# Shaping a minibinder against adenylate kinase

A tryptophan sits among leucines and arginines on a mostly helical face of adenylate kinase from Myxococcota. That face is the target of a 65-residue, three-helix minibinder.

Target sequence: MLGERVAIVGSSGSGKSTLARRLRDERGYAWLELDRVHHMAGWTPRPEGEARAEIAAFIDGEPRWVVDGNYAMYRELIWGAADTVVWLDLPRAVVMRSLLGRTLRRLVTREVLYNGNREPWSNLYSLNPERSVLAWSFTRHHAYRAEFLARIDDPRWAHLRWIRVRDRRELERLLTTGEASSGRAP

Starting binder: DENFDYEKALKEFKEYAELVKNNEKILDRISDRMLERSLEDPEYFFKNYLKIPLEIMKEEYEKSQ

Backbone model:
Amino acid sequence: MLGERVAIVGSSGSGKSTLARRLRDERGYAWLELDRVHHMAGWTPRPEGEARAEIAAFIDGEPRWVVDGNYAMYRELIWGAADTVVWLDLPRAVVMRSLLGRTLRRLVTREVLYNGNREPWSNLYSLNPERSVLAWSFTRHHAYRAEFLARIDDPRWAHLRWIRVRDRRELERLLTTGEASSGRAP
Amino acid sequence: DENFDYEKALKEFKEYAELVKNNEKILDRISDRMLERSLEDPEYFFKNYLKIPLEIMKEEYEKSQ
Repeated sequence: MLGERVAIVGSSGSGKSTLARRLRDERGYAWLELDRVHHMAGWTPRPEGEARAEIAAFIDGEPRWVVDGNYAMYRELIWGAADTVVWLDLPRAVVMRSLLGRTLRRLVTREVLYNGNREPWSNLYSLNPERSVLAWSFTRHHAYRAEFLARIDDPRWAHLRWIRVRDRRELERLLTTGEASSGRAP
Repeated sequence: DENFDYEKALKEFKEYAELVKNNEKILDRISDRMLERSLEDPEYFFKNYLKIPLEIMKEEYEKSQ
């Protein structure tokens, strides 16, 4: 069963915002996008206290919500209030296909994202994962899995129900029928 | 690699991007070719990935003329 207070996690390109938007539009969830909360104009990080206050107000003010994103500095606030974590764990090739297509289009069209920001050109030429989402996603795929698997076993998060989505069919089932909400415990 | 001029390449990339920004078919082909190159030789791709997208974009635009 997909709960009332849902955290969506996964690498960039895994479909987090697509799932969150559909939960909002089709199932009536309030939606908070962490990238929008965290980043100010010029891709400058928002002061942590201000970001945490906005997140807390959202969580306290909405009985049914979805938060997409996974920032360590906000995790205890969000996961402490959530009942469910949906982990989008798609194959690396699938994630990279989505991410490359999206990144290219955003750069070419100069699409405005959060708070007036646009996709940085460094995503095309930086080998530093801190500066390139493409390099980060490619190099960290397996390590990311290990980190999430360890968190499932952490007693601090024992109140969370985990839904691990491994392919797009499972994602669509989650949205359409609620069956992915009843998928076996990992 | 050796004397690759990233500033010049970025300027060229921006110019070609303007030419193809409204052509979804060309953008799809560029994306697919970038993916193929990244899977074929990831180390080479990420070491050269401004150069590689620029090469692909130029070729796809010129083919469409």

All structures and binding effects here are computed, not measured at the bench.

Initially, binder helix 1 meets the target's Trp121 and Val108, helix 2 runs along Arg97 to Arg105, and helix 3 reaches Leu124 to Phe138. Substitutions are always in the binder, and each variant is compared with the working design, the best so far.

## Variant 1

Problem: What does Glu18Lys do in helix 1?

Solution: Predicted affinity rises, and Lys18 joins the working design. Neither side chain holds a target contact, so the effect is probably indirect. Elsewhere, the binder's Asp28 gains a salt bridge and backbone hydrogen bond to the target's Arg97, which binder Ser31 now also touches.

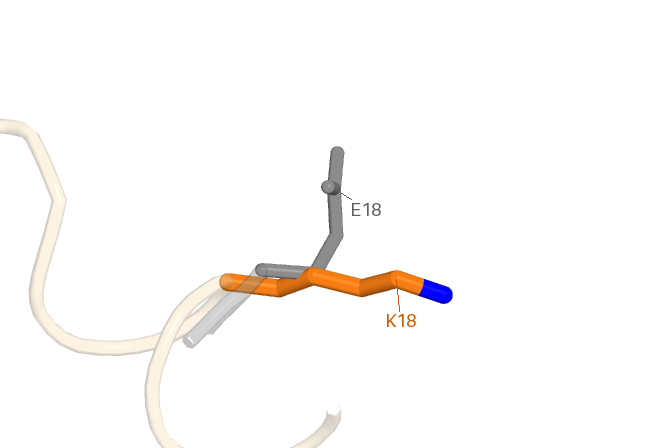
Glu18Lys, with no target residue near enough to draw; close-ups show old side chains gray, new ones orange and target residues blue. Here and below, any dashes link polar atoms that lie close in one sampled model; some don't hold up in repeat predictions, and the text doesn't count them.

## Variant 2

Problem: How does Ile30Trp in helix 2 fare?

Solution: Predicted affinity falls sharply. Ile30 rests against the target's Leu104, whereas the tryptophan variant cannot be placed reliably. The large indole may not fit a space suited to a compact aliphatic group.

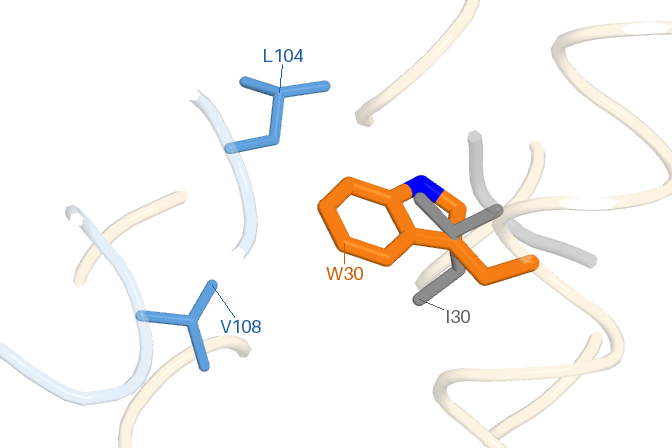
Ile30Trp beside the target's Leu104 and Val108.

## Variant 3

Problem: What follows from Lys25Glu in helix 2?

Solution: It is predicted to impair binding greatly. Position 25 has no lasting target contact either way, but the binder's Asp28 and Ser31 lose hold of the target's Arg97. Reversing the charge may unsettle this stretch of helix.

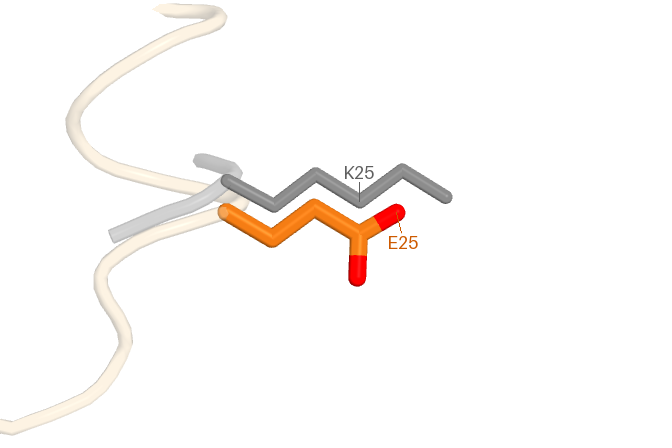
Lys25Glu, with no target residue close enough to show.

## Variant 4

Problem: What is the effect of Leu10Glu + Lys21Glu + Ser31Phe + Leu50Lys?

Solution: Predicted affinity decreases steeply, and the binding mode becomes uncertain. The original residues touch the target's Trp121, Val108, Arg97 and Leu124/Tyr125, respectively. New charges beside nonpolar surfaces or a bulky ring at position 31 could be responsible, but their effects cannot be separated.

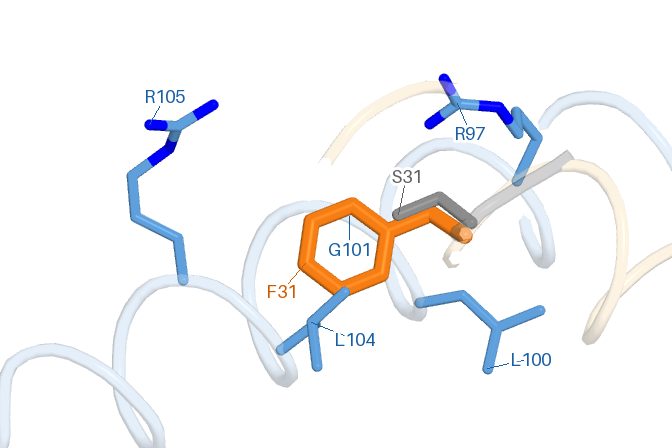
Ser31Phe, overlaid on the earlier pose, near the target's Arg97, Leu100, Gly101 and Leu104.

## Variant 5

Problem: Does Glu36Lys in helix 2 change anything?

Solution: The variant is predicted to bind much more weakly, with no dependable placement. Glu36 has no persistent target contact, so contacts do not explain this. Added positive charge may be unwelcome on a helix facing target arginines.

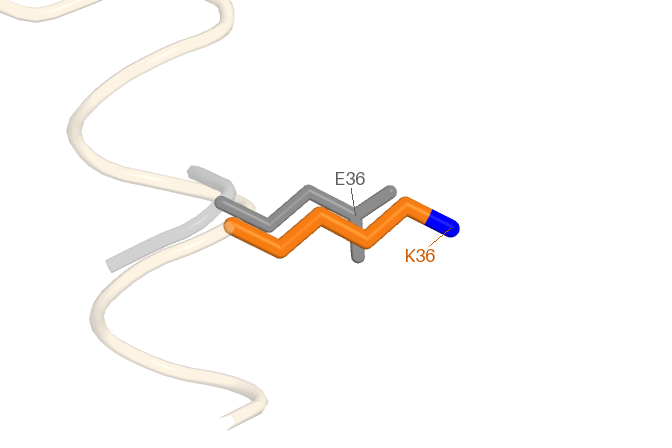
Glu36Lys, with no target residue within drawing range.

## Variant 6

Problem: How does Tyr6Phe + Asp28Lys + Phe46Tyr + Lys47Leu compare?

Solution: The set is expected to reduce affinity greatly, and its docking is uncertain. In the working design, Tyr6 meets the target's Tyr125, Asp28 pairs with Arg97, Phe46 contacts Leu134, and Lys47 grazes Leu127. Turning a salt bridge into like-charge repulsion is a plausible cause, though not isolated.

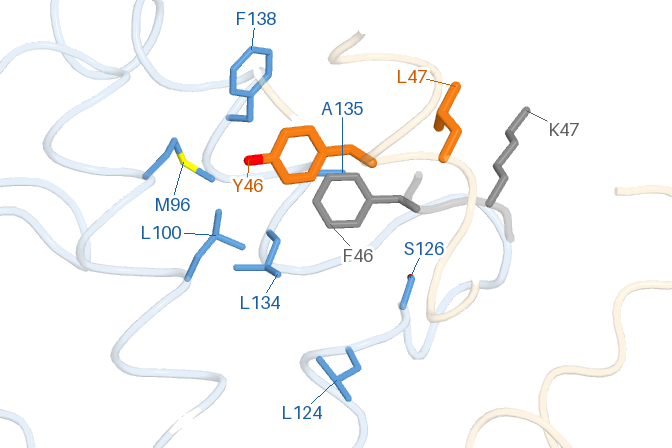
Phe46Tyr + Lys47Leu near the target's Leu124, Leu134, Ala135 and Phe138.

## Variant 7

Problem: What does Lys21Glu do alone, in the loop after helix 1?

Solution: Predicted affinity falls a long way, leaving no trustworthy arrangement. Lys21 lies against the target's Val108, perhaps through its long hydrocarbon stem, which the shorter, acidic glutamate may replace poorly. This substitution could by itself account for variant 4.

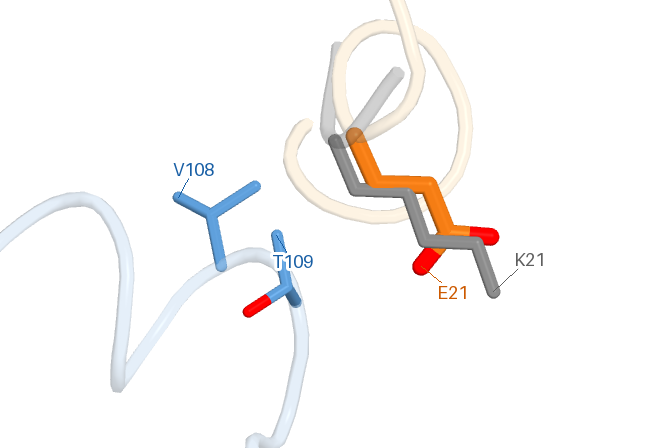
Lys21Glu beside the target's Val108 and Thr109.

## Variant 8

Problem: What comes of Ala17Met + Glu24Ser + Leu39Met + Tyr49Gln?

Solution: Together they are predicted to impair binding severely, and the complex is poorly defined. Beforehand, Ala17 touches the target's Val108, Glu24 forms a salt bridge with Arg105, Leu39 skims Ala93 and Phe138, and Tyr49 meets Tyr125. Crowding at position 17, or losing the acid or the ring, might each contribute.

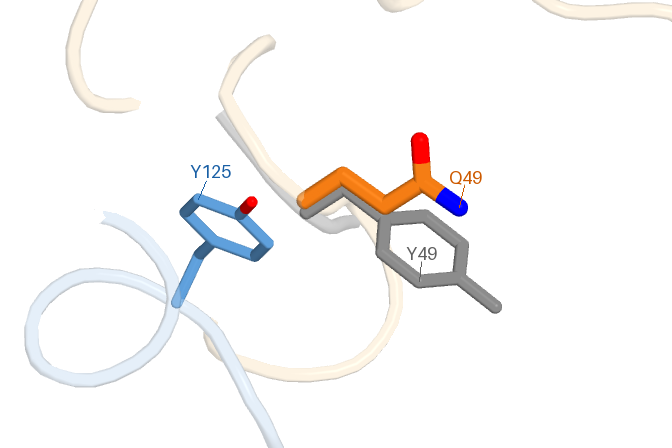
Tyr49Gln beside the target's Tyr125.

## Variant 9

Problem: How does Tyr6Leu in helix 1 fare?

Solution: Predicted affinity decreases. Tyr6 lies against the target's Tyr125, which leucine only brushes, suggesting that the ring's reach matters. The binder's Asp28 and Ser31 also lose their contacts with the target's Arg97.

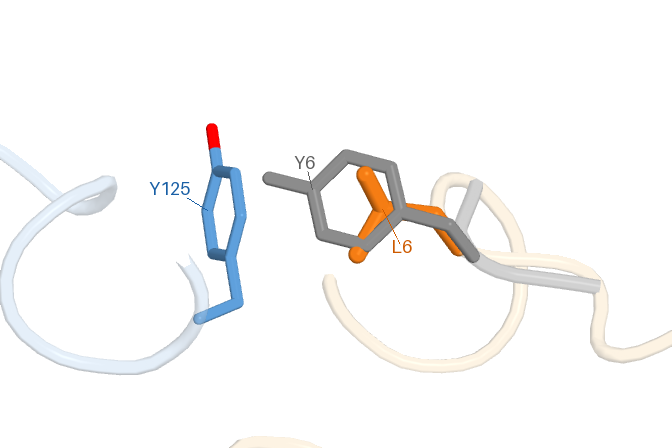
Tyr6Leu beside the target's Tyr125.

## Variant 10

Problem: What does Lys8Glu + Ser31Thr + Tyr49Phe + Pro53Leu do?

Solution: The combination is expected to enhance affinity, and all four substitutions enter the working design. Thr31 keeps serine's contact with the target's Arg97 and adds Leu100 and Gly101. Position 49 shifts from the target's Tyr125 to Leu134, while position 53 trades a faint contact with Leu124 for faint ones with Leu104 and Leu107. Position 8 stays off the interface, and binder Asp28 loses its backbone hydrogen bond to Arg97. Better nonpolar coverage may explain the gain, but no single substitution can be credited.

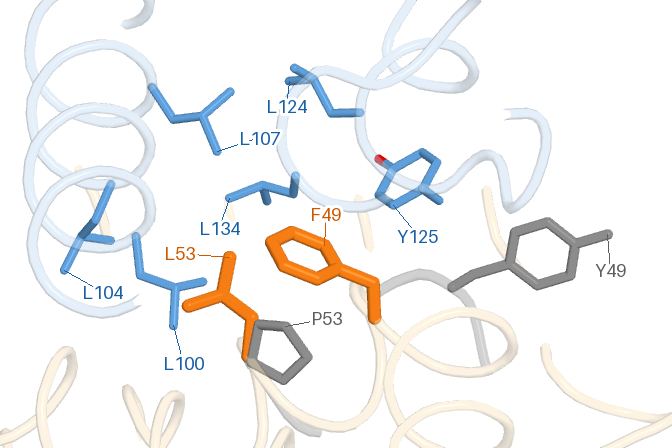
Tyr49Phe + Pro53Leu, with the old binder overlaid on the new pose, near the target's Leu104, Leu107, Leu124, Tyr125 and Leu134.

## Variant 11

Problem: What happens with Thr31Val?

Solution: Predicted affinity is essentially unchanged, so Thr31 stays. Valine keeps the contacts with the target's Arg97, Leu100 and Gly101 and adds Leu104, while binder Phe45 loses Leu100. A small, branched shape seems to matter more here than the hydroxyl.

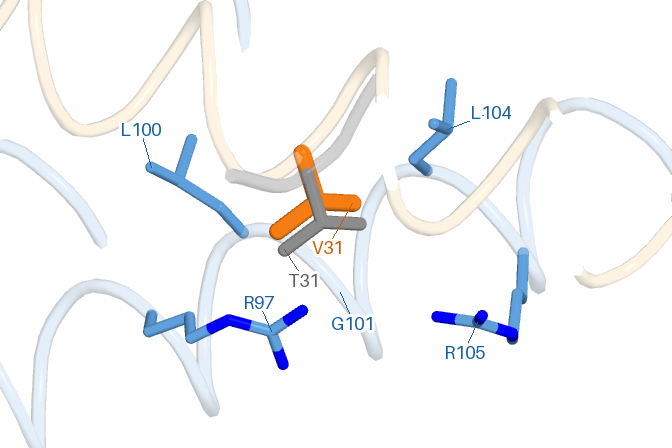
Thr31Val among the target's Arg97, Leu100, Gly101 and Leu104.

## Variant 12

Problem: How does Leu10Glu + Leu19Glu + Val20Phe + Leu50Met compare?

Solution: Predicted affinity holds about level, and the set is not adopted. Glu10 touches the target's Trp121 as leucine does, position 19 stays out of contact, and position 20 loses its light touch on Val108. Met50 reaches the target's Tyr125, where Leu50 currently has no stable contact. Binder Phe46 gains the target's Met96, while binder Lys21 loses Val108. Gains and losses may cancel.

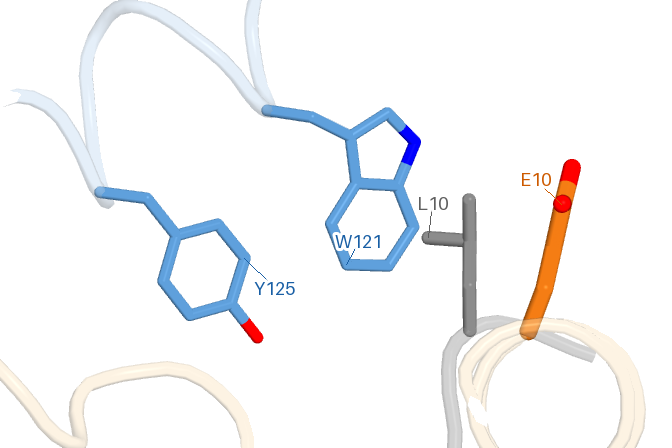
Leu10Glu near the target's Trp121 and Tyr125.

## Variant 13

Problem: What follows from Phe13Tyr + Val20Ile + Leu27Arg + Met34Gln?

Solution: This variant is predicted to bind far more weakly and has no reliable placement. In the working design, Phe13 meets the target's Leu107, Val108 and Trp121, Val20 grazes Val108, Leu27 contacts Leu104 and Arg105, and Met34 covers Leu100. Adding polarity at these largely nonpolar contacts, including a positive charge near Arg105, probably hurts, though individual effects are unresolved.

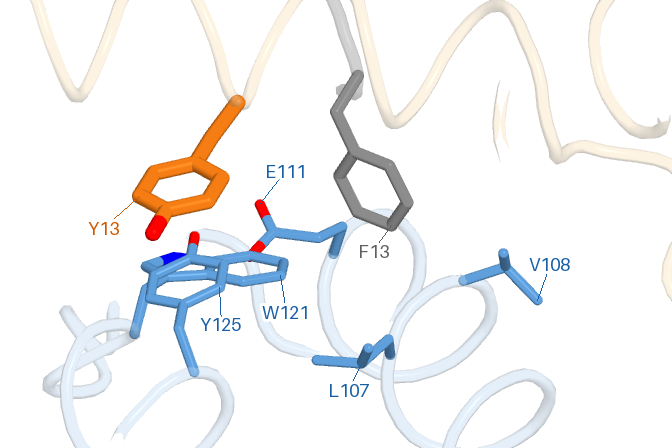
Phe13Tyr, overlaid on the earlier pose, near the target's Leu107, Val108 and Trp121.

## Variant 14

Problem: What does Ser38Leu do in helix 2?

Solution: Predicted affinity increases, and Leu38 joins the working design. Serine only skims the target's Leu100 and Phe138, whereas leucine settles against Met96 and Phe138, apparently filling a hydrophobic gap. The binder's Phe46 and Leu50 gain backbone hydrogen bonds with the target's Leu127 and Tyr125, respectively, although Phe13 loses Val108 and Phe46 loses Leu134.

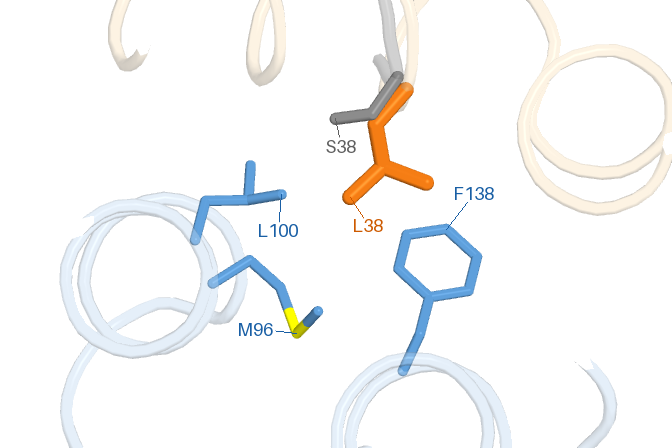
Ser38Leu among the target's Met96, Leu100 and Phe138.

## Variant 15

Problem: How does Pro42Trp in helix 3 fare?

Solution: Predicted affinity barely moves, so Pro42 stays. Tryptophan keeps proline's contact with the target's Phe138 and adds Thr139, while binder Phe46 regains Leu134. There seems to be room for bulk here, but little reward.

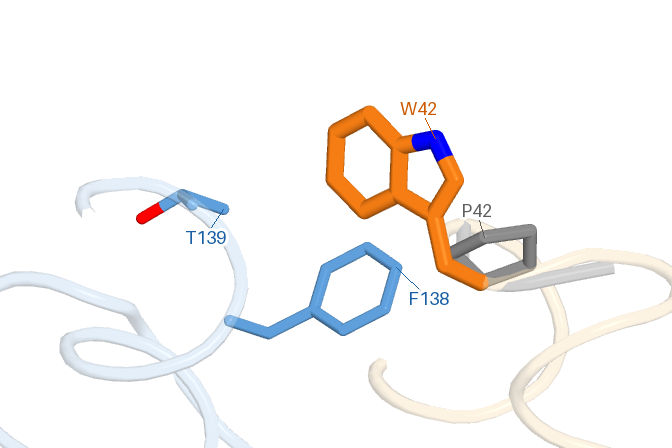
Pro42Trp beside the target's Phe138 and Thr139.

## What this target wants

The best design is variant 14, carrying Lys8Glu + Glu18Lys + Ser31Thr + Ser38Leu + Tyr49Phe + Pro53Leu. Its interface is confidently modelled, and it is predicted to bind far more tightly than the starting binder.

Final binder: DENFDYEEALKEFKEYAKLVKNNEKILDRITDRMLERLLEDPEYFFKNFLKILLEIMKEEYEKSQ

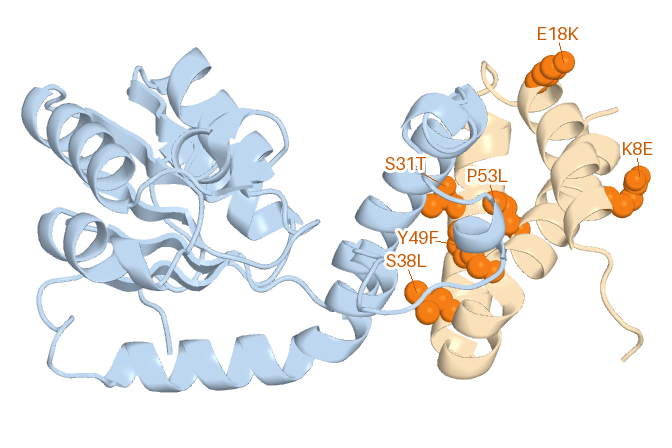
The final complex, with the target pale blue, the binder pale orange and side chains that differ from the start as orange spheres.

The predictions favor a hydrophobic face with acidic partners for the target's arginines. On helix 2, binder Leu27, Ile30, Met34, Leu35 and Leu38 cover the target's Met96, Leu100, Leu104 and Phe138, with small, branched threonine or valine at position 31. Binder Glu24, Asp28 and Asp32 pair with the target's Arg97 and Arg105.

On either side, the favored binder keeps Tyr6 against the target's Tyr125, Leu10 and Lys14 against Trp121, Phe13 against Leu107, and Ala17 and Lys21 against Val108. On helix 3, Phe45, Phe46, Phe49 and Leu50 add nonpolar contacts, and the last three form backbone hydrogen bonds with the target's Leu124, Tyr125 and Leu127.

The predictions argue against tryptophan at binder position 30, leucine at 6, and charge reversals at 21, 25 or 36. Grouped substitutions also suggest, less firmly, avoiding added polarity in the hydrophobic face and positive charges opposite the arginines. Positions without target contacts need care too, since the modelled effects of charge reversals there run both ways.